# Substitutions in a minibinder against a Kutzneria transcriptional activator domain protein

The target is a bacterial transcriptional activator domain-containing protein from Kutzneria.

Target sequence: MSERPSLVLLDGFALSVRGQHVELARSLQRLLAYVALHRVPSRLRTAAALWPDPQAERSLSRLRTALWRTSRLAVPVLVAEGERLRLAPQVRLDLDQLTKGREQRLAALVRRRHELLPGWYEDWVLERRQHTKLLYLRALERAAERELRQARYGRAVEATMAALRTEPLRETPHRLLIEIHLAEGNYTEALAAYQSYQRLLREELGIGPAPHVQQLVRRPPC

Starting binder: GMEKVIRTVKALIVVVQDQGSEELRQKMKKYIEKNIEIVEKALEESSDPRIRFAARLGLRIVA

Predicted structure:
Amino acid sequence: MSERPSLVLLDGFALSVRGQHVELARSLQRLLAYVALHRVPSRLRTAAALWPDPQAERSLSRLRTALWRTSRLAVPVLVAEGERLRLAPQVRLDLDQLTKGREQRLAALVRRRHELLPGWYEDWVLERRQHTKLLYLRALERAAERELRQARYGRAVEATMAALRTEPLRETPHRLLIEIHLAEGNYTEALAAYQSYQRLLREELGIGPAPHVQQLVRRPPC
Amino acid sequence: GMEKVIRTVKALIVVVQDQGSEELRQKMKKYIEKNIEIVEKALEESSDPRIRFAARLGLRIVA
């Protein structure tokens, strides 16, 4: 029987211990999220970030209380290693599917938004959300390229459209969509995708697509 | 207004992040500098944390 703890940070916060959802106070959610995002943060930096106080000992005291509360869970989820904290090694973290460079299945990538902790406004979350978004976009683009190489055009479009919904102004998914249509022999659709991208850039920034994108739909001189 | 400027700053950051053109980077810097007072006001006064975060990114670029 698998009883590994599961920590979810994408599209919301959730902790499961021994297969059961665990309700946590916000302060404990912040502690688990902070440690997960910073991997092996020091006690001092963790306390200062989560409970800022001119007197560092007050921040550290609040961290000690929070650590004690996590130790009352049915299995360990945090471990202290001297002055550093980490997630217990058995904790499964959904974020690792993006940060560990693992190849992900297309169905898993497109089923959810993969937004880090939506609705959290702490500065350290906002900064990590941008990084997580880039990792997700890169994972979608790798999936699109993989599917394109294998001539699975519908799946390549699916991955590409997920990237466009995530970041509409990003060039790479627009270029991929054009390339996928060209590979299918659908020149009319490739041109329509290019023109849509061209309009978007003009409207938002007053610029045109880069020459290497323009060349994809340009008629050969011969 | 403030929303248009911040939206344009965000858009420029996205395009530069993916592309890397030095010409486009300079266009981005010039735009932020031209609108620096609006960007600073967005960071200090906006009630929207996403606008404040975008303003902070823009200011970091020209710092």

All structures and binding outcomes here are computed predictions, with no experimental measurements behind them.

Round 1. The binder receives p.Leu12Trp and p.Asp18Glu in helix 1 and p.Lys30Arg in helix 2. Leu12 lies against target Leu205, Asp18 forms a salt bridge with target Arg170 and hydrogen bonds with Glu171 and Thr172, and Lys30 has no lasting contact. As a result of these substitutions, much predicted affinity is gained, and all three are carried forward. Trp12 covers target Leu205 and Ile207, and binder Leu24 also meets Ile207. Glu18 keeps the polar bonds, despite nearby negative charges on target Glu141 and Glu171, while Arg30 stays unengaged. Greater hydrophobic burial is a plausible cause, though no substitution is isolated.

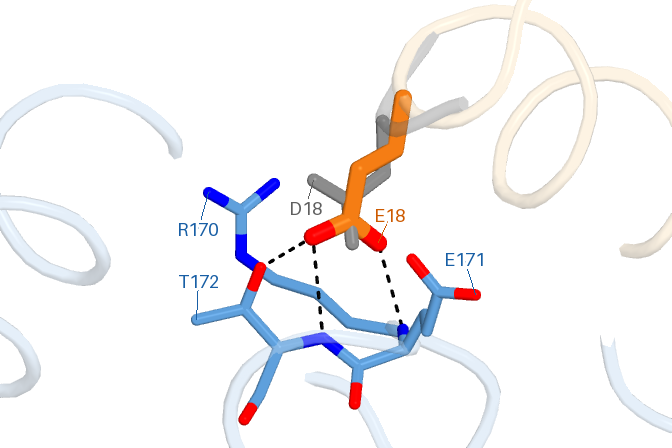
Close-up of p.Asp18Glu, with the old side chain gray, the new one orange, and target Arg170, Glu171 and Thr172 blue. The close-ups each come from a single predicted structure, whose polar contacts are dashed; the text goes by what most predictions agree on, which may be fewer bonds.

Round 2. The substitutions are p.Ala11Leu, p.Lys27Trp and p.Arg56Lys, one per helix. Ala11 contacts target Leu205, Lys27 grazes Ile207, and Arg56 pairs with Asp123. If we introduce them, we see looser predicted binding than in the best design so far. Leu11 meets target Leu169, Trp27 covers Leu205 and Ile207, and Lys56 keeps the salt bridge. However, the binder shifts, gaining contacts with target Gln130, Lys133 and Leu134 while its Trp12 and Val15 leave Leu205. The added bulk may displace helix 1.

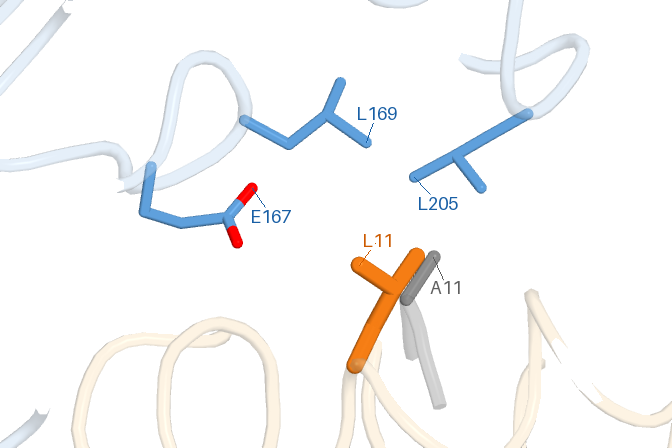
Close-up of p.Ala11Leu with target Glu167, Leu169 and Leu205, the old binder laid onto the new pose.

Round 3. Here p.Gln19His accompanies p.Arg56Glu and p.Arg60Thr. Gln19 rests on target Glu171, while the helix 3 arginines pair with Asp123 and Glu127, respectively. Once these changes are made, the binder is expected to grip more loosely than the best design so far. His19 only brushes target Glu171 and Thr172, and both salt bridges disappear, which probably weakens the hold on this acidic patch.

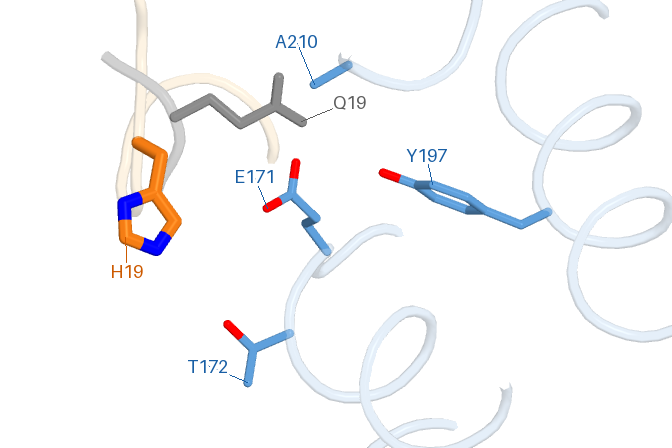
Close-up of p.Gln19His with target Glu171, Thr172, Tyr197 and Ala210.

Round 4. The substitutions p.Arg7Lys, p.Val15Ile and p.Lys27Arg affect a salt bridge to target Glu204, packing against Leu205 and a marginal contact with Ile207. Afterward, the modelled binder holds on about as tightly as the best design so far, which is retained. Lys7 preserves the bridge, Ile15 adds target Leu169, and Arg27 remains peripheral. Each residue keeps its chemical character, consistent with the unchanged result.

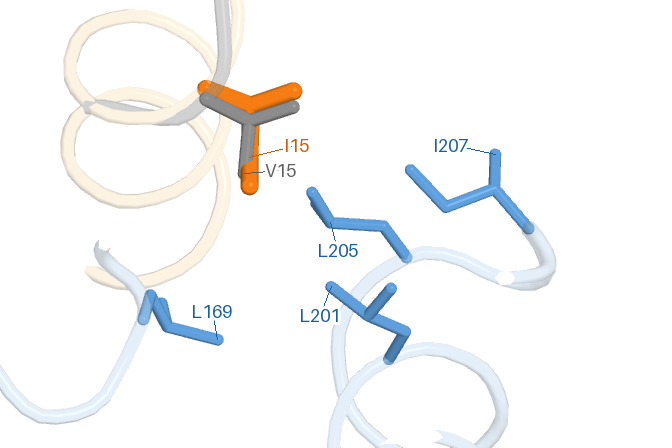
Close-up of p.Val15Ile with target Leu169, Leu201, Leu205 and Ile207.

Round 5. This round combines p.Glu18Ala, p.Arg50Tyr and p.Arg60Leu. Glu18 bonds to the target's Arg170–Thr172 segment, Arg50 in helix 3 lies on Tyr121, and Arg60 pairs with Glu127. This binder is a much weaker predicted hit than the best design so far. Tyr50 adds packing with target Leu126 and a hydrogen bond to Arg129, but Ala18 scarcely reaches Glu171 and Leu60 loses contact. Removing polar anchors at two sites likely outweighs the additions.

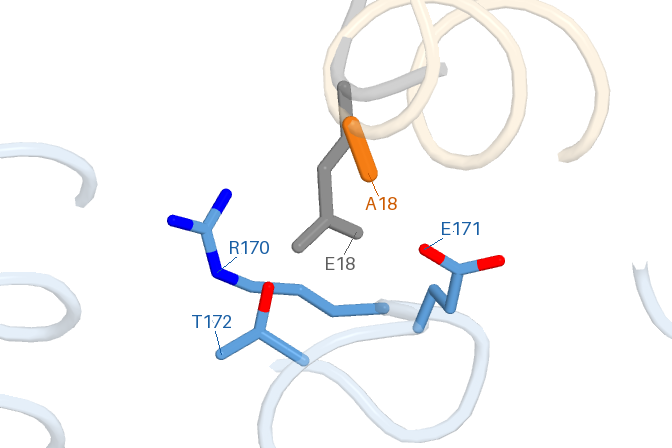
Close-up of p.Glu18Ala with target Arg170, Glu171 and Thr172.

Round 6. In helix 3, p.Arg50Gln replaces a residue touching target Tyr121, and p.Leu57Gln one with no regular partner. With this pair, the predicted hold is essentially unchanged, and neither is kept. Gln50 still lies on Tyr121, suggesting that this contact needs no positive charge. Gln57 hydrogen-bonds to target Gln130 without evident benefit.

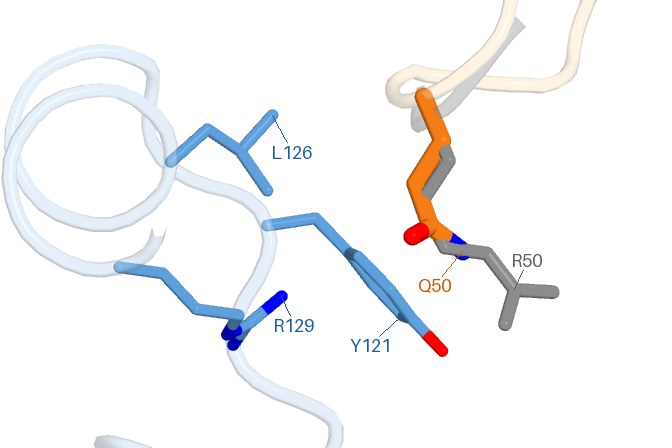
Close-up of p.Arg50Gln with target Tyr121, Leu126 and Arg129.

Round 7. Helix 1 receives p.Arg7Asn, p.Ala11Met and p.Glu18Ser, at positions contacting target Glu204, Leu205 and Arg170–Thr172, respectively. As a result, predicted affinity is neither gained nor lost, and the best design so far stands. The salt bridges at 7 and 18 vanish, but Ser18 still touches target Arg170 and hydrogen-bonds to the Glu171 backbone. Flexible Met11 spreads across target Leu169, Glu204 and Leu205, perhaps compensating.

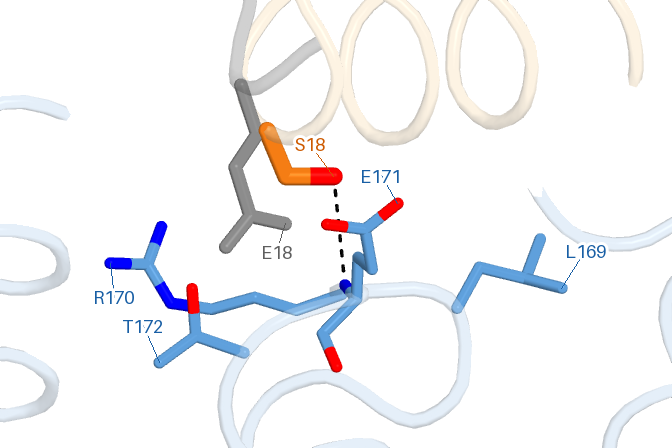
Close-up of p.Glu18Ser with target Leu169, Arg170, Glu171 and Thr172.

Round 8. The pair p.Ala11Gly and p.Arg56Leu alters the residues facing target Leu205 and Asp123. If we introduce it, the model shows looser binding than for the best design so far. Gly11 makes only glancing contacts, Leu56 cannot form the salt bridge, and binder Leu24 leaves target Ile207. A new hydrogen bond from binder Gln19 to target Glu171 apparently does not compensate. Glycine may also destabilize helix 1.

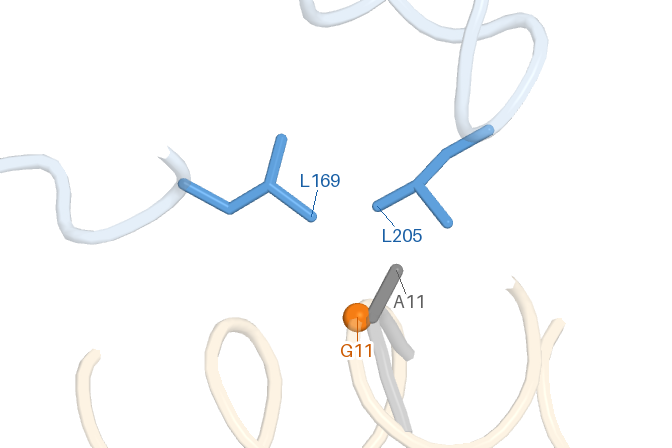
Close-up of p.Ala11Gly with target Leu169 and Leu205.

Round 9. Helix 1 receives p.Thr8Tyr and p.Trp12Phe. Thr8 skims target Glu204 and Leu205, while Trp12 covers Leu205 and Ile207. Once both are made, the binder is predicted to grip far more loosely than the best design so far. Tyr8 packs against both neighbors and hydrogen-bonds to the Leu205 backbone. Phe12 no longer reaches Ile207, although binder Lys27 now does. The smaller ring at 12 may be costly, but tyrosine could also contribute.

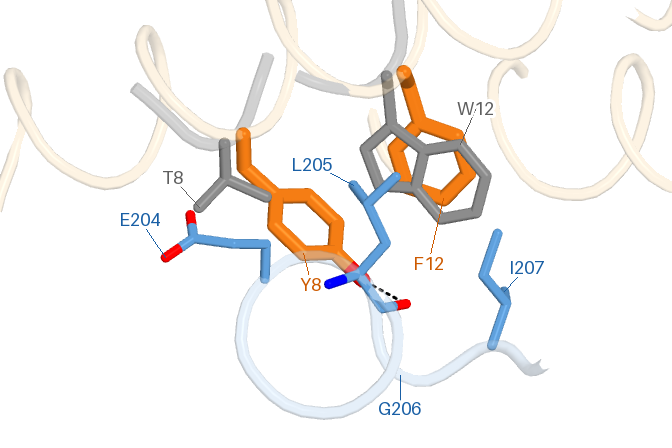
Close-up of p.Thr8Tyr and p.Trp12Phe with target Glu204, Leu205, Gly206 and Ile207.

Round 10. The substitutions are p.Thr8Phe, p.Phe53Leu and p.Leu57Val. Thr8 is marginal, Phe53 in helix 3 rests on target Leu126, Glu127 and Gln130, and Leu57 is unengaged. After these changes, the modelled binder holds on much more loosely than the best design so far. Phe8 meets target Leu205, Leu53 misses Gln130, Val57 adds nothing, and binder Glu18 stops packing against target Glu171. Losing the flat ring at 53 or replacing Thr8 could be responsible.

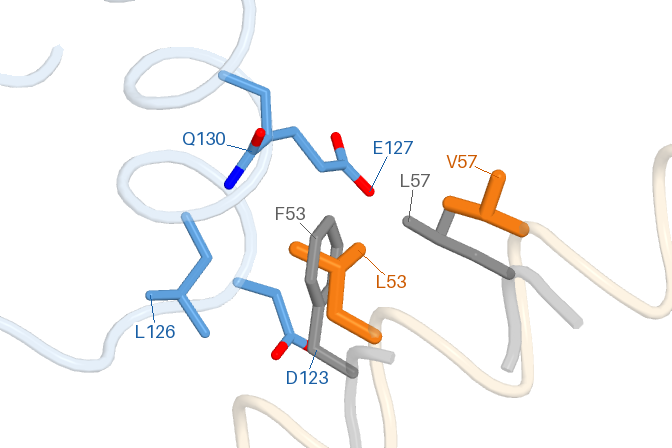
Close-up of p.Phe53Leu and p.Leu57Val with target Asp123, Leu126, Glu127 and Gln130.

Round 11. Here p.Glu18Arg and p.Arg56Tyr replace the salt-bridge partners of target Arg170 and Asp123. This binder is a far weaker predicted hit than the best design so far. Its placement is too uncertain to assign contacts. Repulsion between binder Arg18 and target Arg170, along with the lost charge at 56, is a possible explanation.

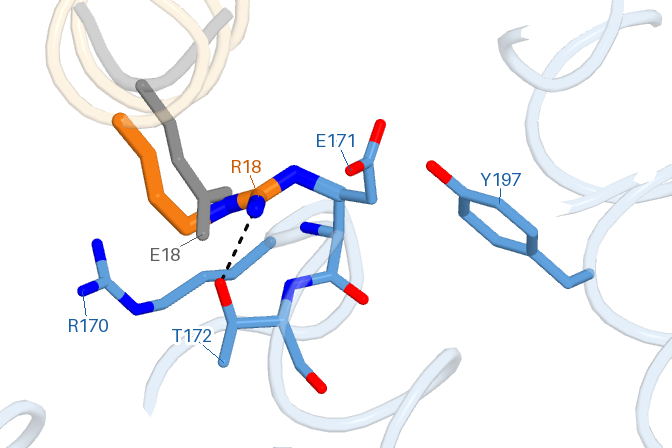
Close-up of p.Glu18Arg with target Arg170, Glu171, Thr172 and Tyr197.

Round 12. This round combines p.Thr8Val, p.Val15Ile and p.Arg50Asn. Thr8 and Val15 face target Leu205, and Arg50 faces Tyr121. With these substitutions, the predicted hold loosens relative to the best design so far. Val8 stays marginal, Ile15 again adds target Leu169, and binder Leu24 loses target Ile207. Asn50 only brushes target Tyr121, Leu126 and Arg129, so it may be too short to pack as arginine and glutamine do.

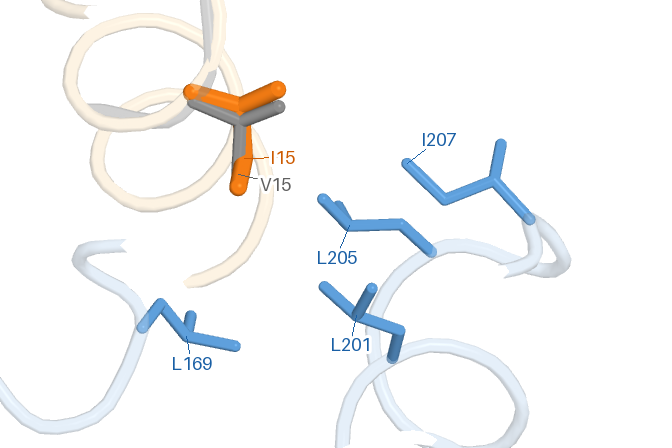
Close-up of p.Val15Ile with target Leu169, Leu201, Leu205 and Ile207.

Round 13. The reversion p.Glu18Asp, facing target Arg170–Thr172, comes with p.Met28Leu and p.Ile51Asp, at positions lacking stable target contacts. As a result, predicted affinity is neither gained nor lost, and none is adopted. Asp18 keeps the Arg170 bridge and Glu171 backbone bond but loses Thr172. Leu28 and Asp51 stay unengaged, and binder Leu24 leaves target Ile207. Either acid seems adequate, pointing indirectly to Trp12 as the main contributor in round 1.

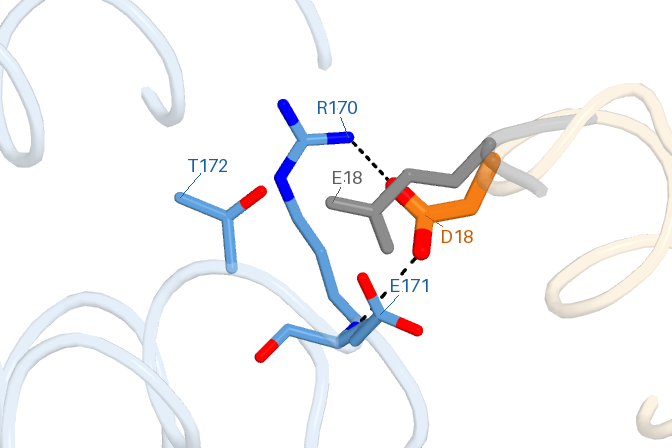
Close-up of p.Glu18Asp with target Arg170, Glu171 and Thr172.

Round 14. Helix 1 receives p.Lys4Glu and p.Gln17Glu, where neither old residue consistently touches the target. If we introduce both, we see tighter predicted binding, and this becomes the best design so far. Neither glutamate makes a lasting contact, so the interface does not explain the gain. Overall charge or helix stability may be involved.

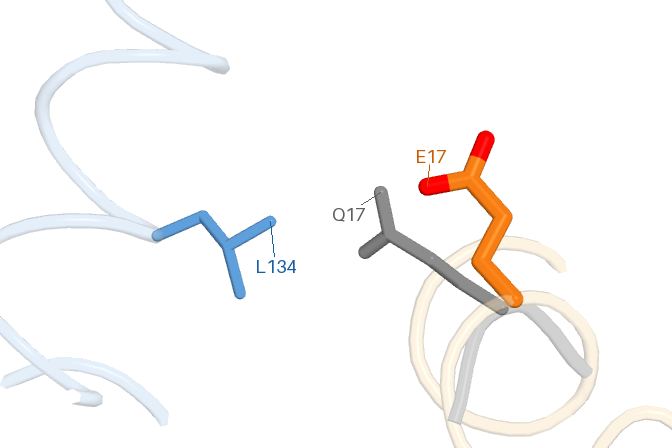
Close-up of p.Gln17Glu with target Leu134.

Round 15. The substitutions are p.Arg7Lys, p.Lys27Ser and p.Phe53Tyr. Arg7 pairs with target Glu204, Lys27 grazes Ile207, and Phe53 now rests on Leu126 and Glu127. Once these are made, the binder is expected to grip about as tightly as the best design so far, which is retained. Lys7 and Tyr53 preserve their contacts, while Ser27 gives up only a marginal one. Either aromatic ring appears to serve at 53.

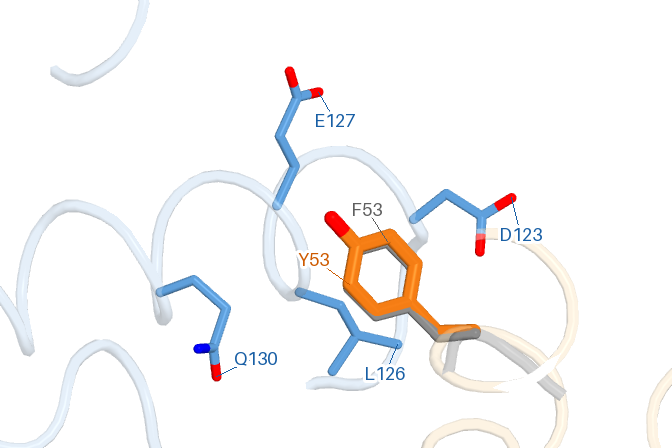
Close-up of p.Phe53Tyr with target Asp123, Leu126, Glu127 and Gln130.

Round 16. Here p.Leu24Ile changes the helix 2 residue against target Ile207, and p.Phe53Lys the ring against Leu126 and Glu127. Afterward, the modelled binder holds on far more loosely than the best design so far. Ile24 keeps its contact, but Lys53 touches only Leu126, forming no salt bridge, and binder Gln19 leaves target Glu171. Loss of the aromatic surface is the likelier cause.

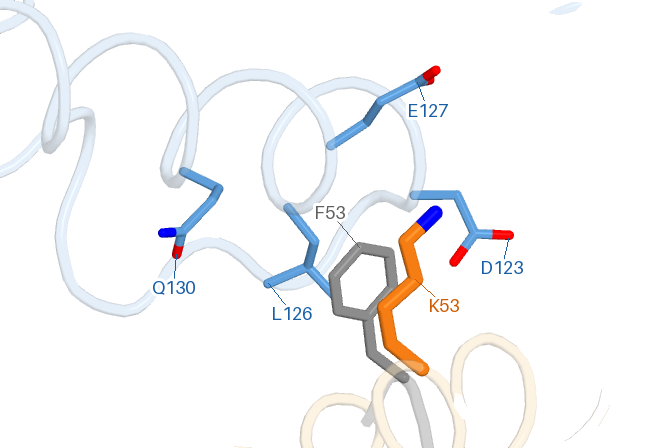
Close-up of p.Phe53Lys with target Asp123, Leu126, Glu127 and Gln130.

The best design overall comes from round 14 and carries p.Lys4Glu, p.Leu12Trp, p.Gln17Glu, p.Asp18Glu and p.Lys30Arg. It is predicted to bind far better than the starting binder, with a confidently modelled interface.

Final binder: GMEEVIRTVKAWIVVVEEQGSEELRQKMKRYIEKNIEIVEKALEESSDPRIRFAARLGLRIVA

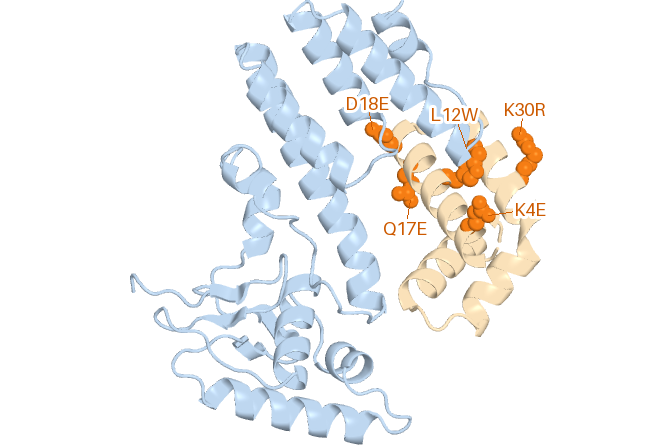
The final complex, with the target pale blue, the binder pale orange, and side chains that differ from the start as orange spheres.

Because substitutions come in groups, preferences at single positions are inferences. The predictions favor hydrophobic coverage of target Leu169, Leu205 and Ile207 by binder Ala11, Trp12, Val14, Val15 and Leu24. At 18 they favor a side chain that hydrogen-bonds to the target Glu171 backbone, whether an acid that also pairs with Arg170 or, in one combination, serine. Helix 3 does best with an aromatic ring at 53 against target Leu126 and Glu127, and arginine or glutamine at 50 against Tyr121. Arginine or lysine at 7 suits target Glu204, and glutamates at 4 and 17 help as a pair.

Arg56 and Arg60 appear worth keeping, since every variant replacing either fares worse, although their bridges to target Asp123 and Glu127 are not among the final model's steady contacts. The predictions also disfavor designs that replace Thr8 or Trp12, place glycine or leucine at 11, put alanine or arginine at 18, or remove the ring at 53.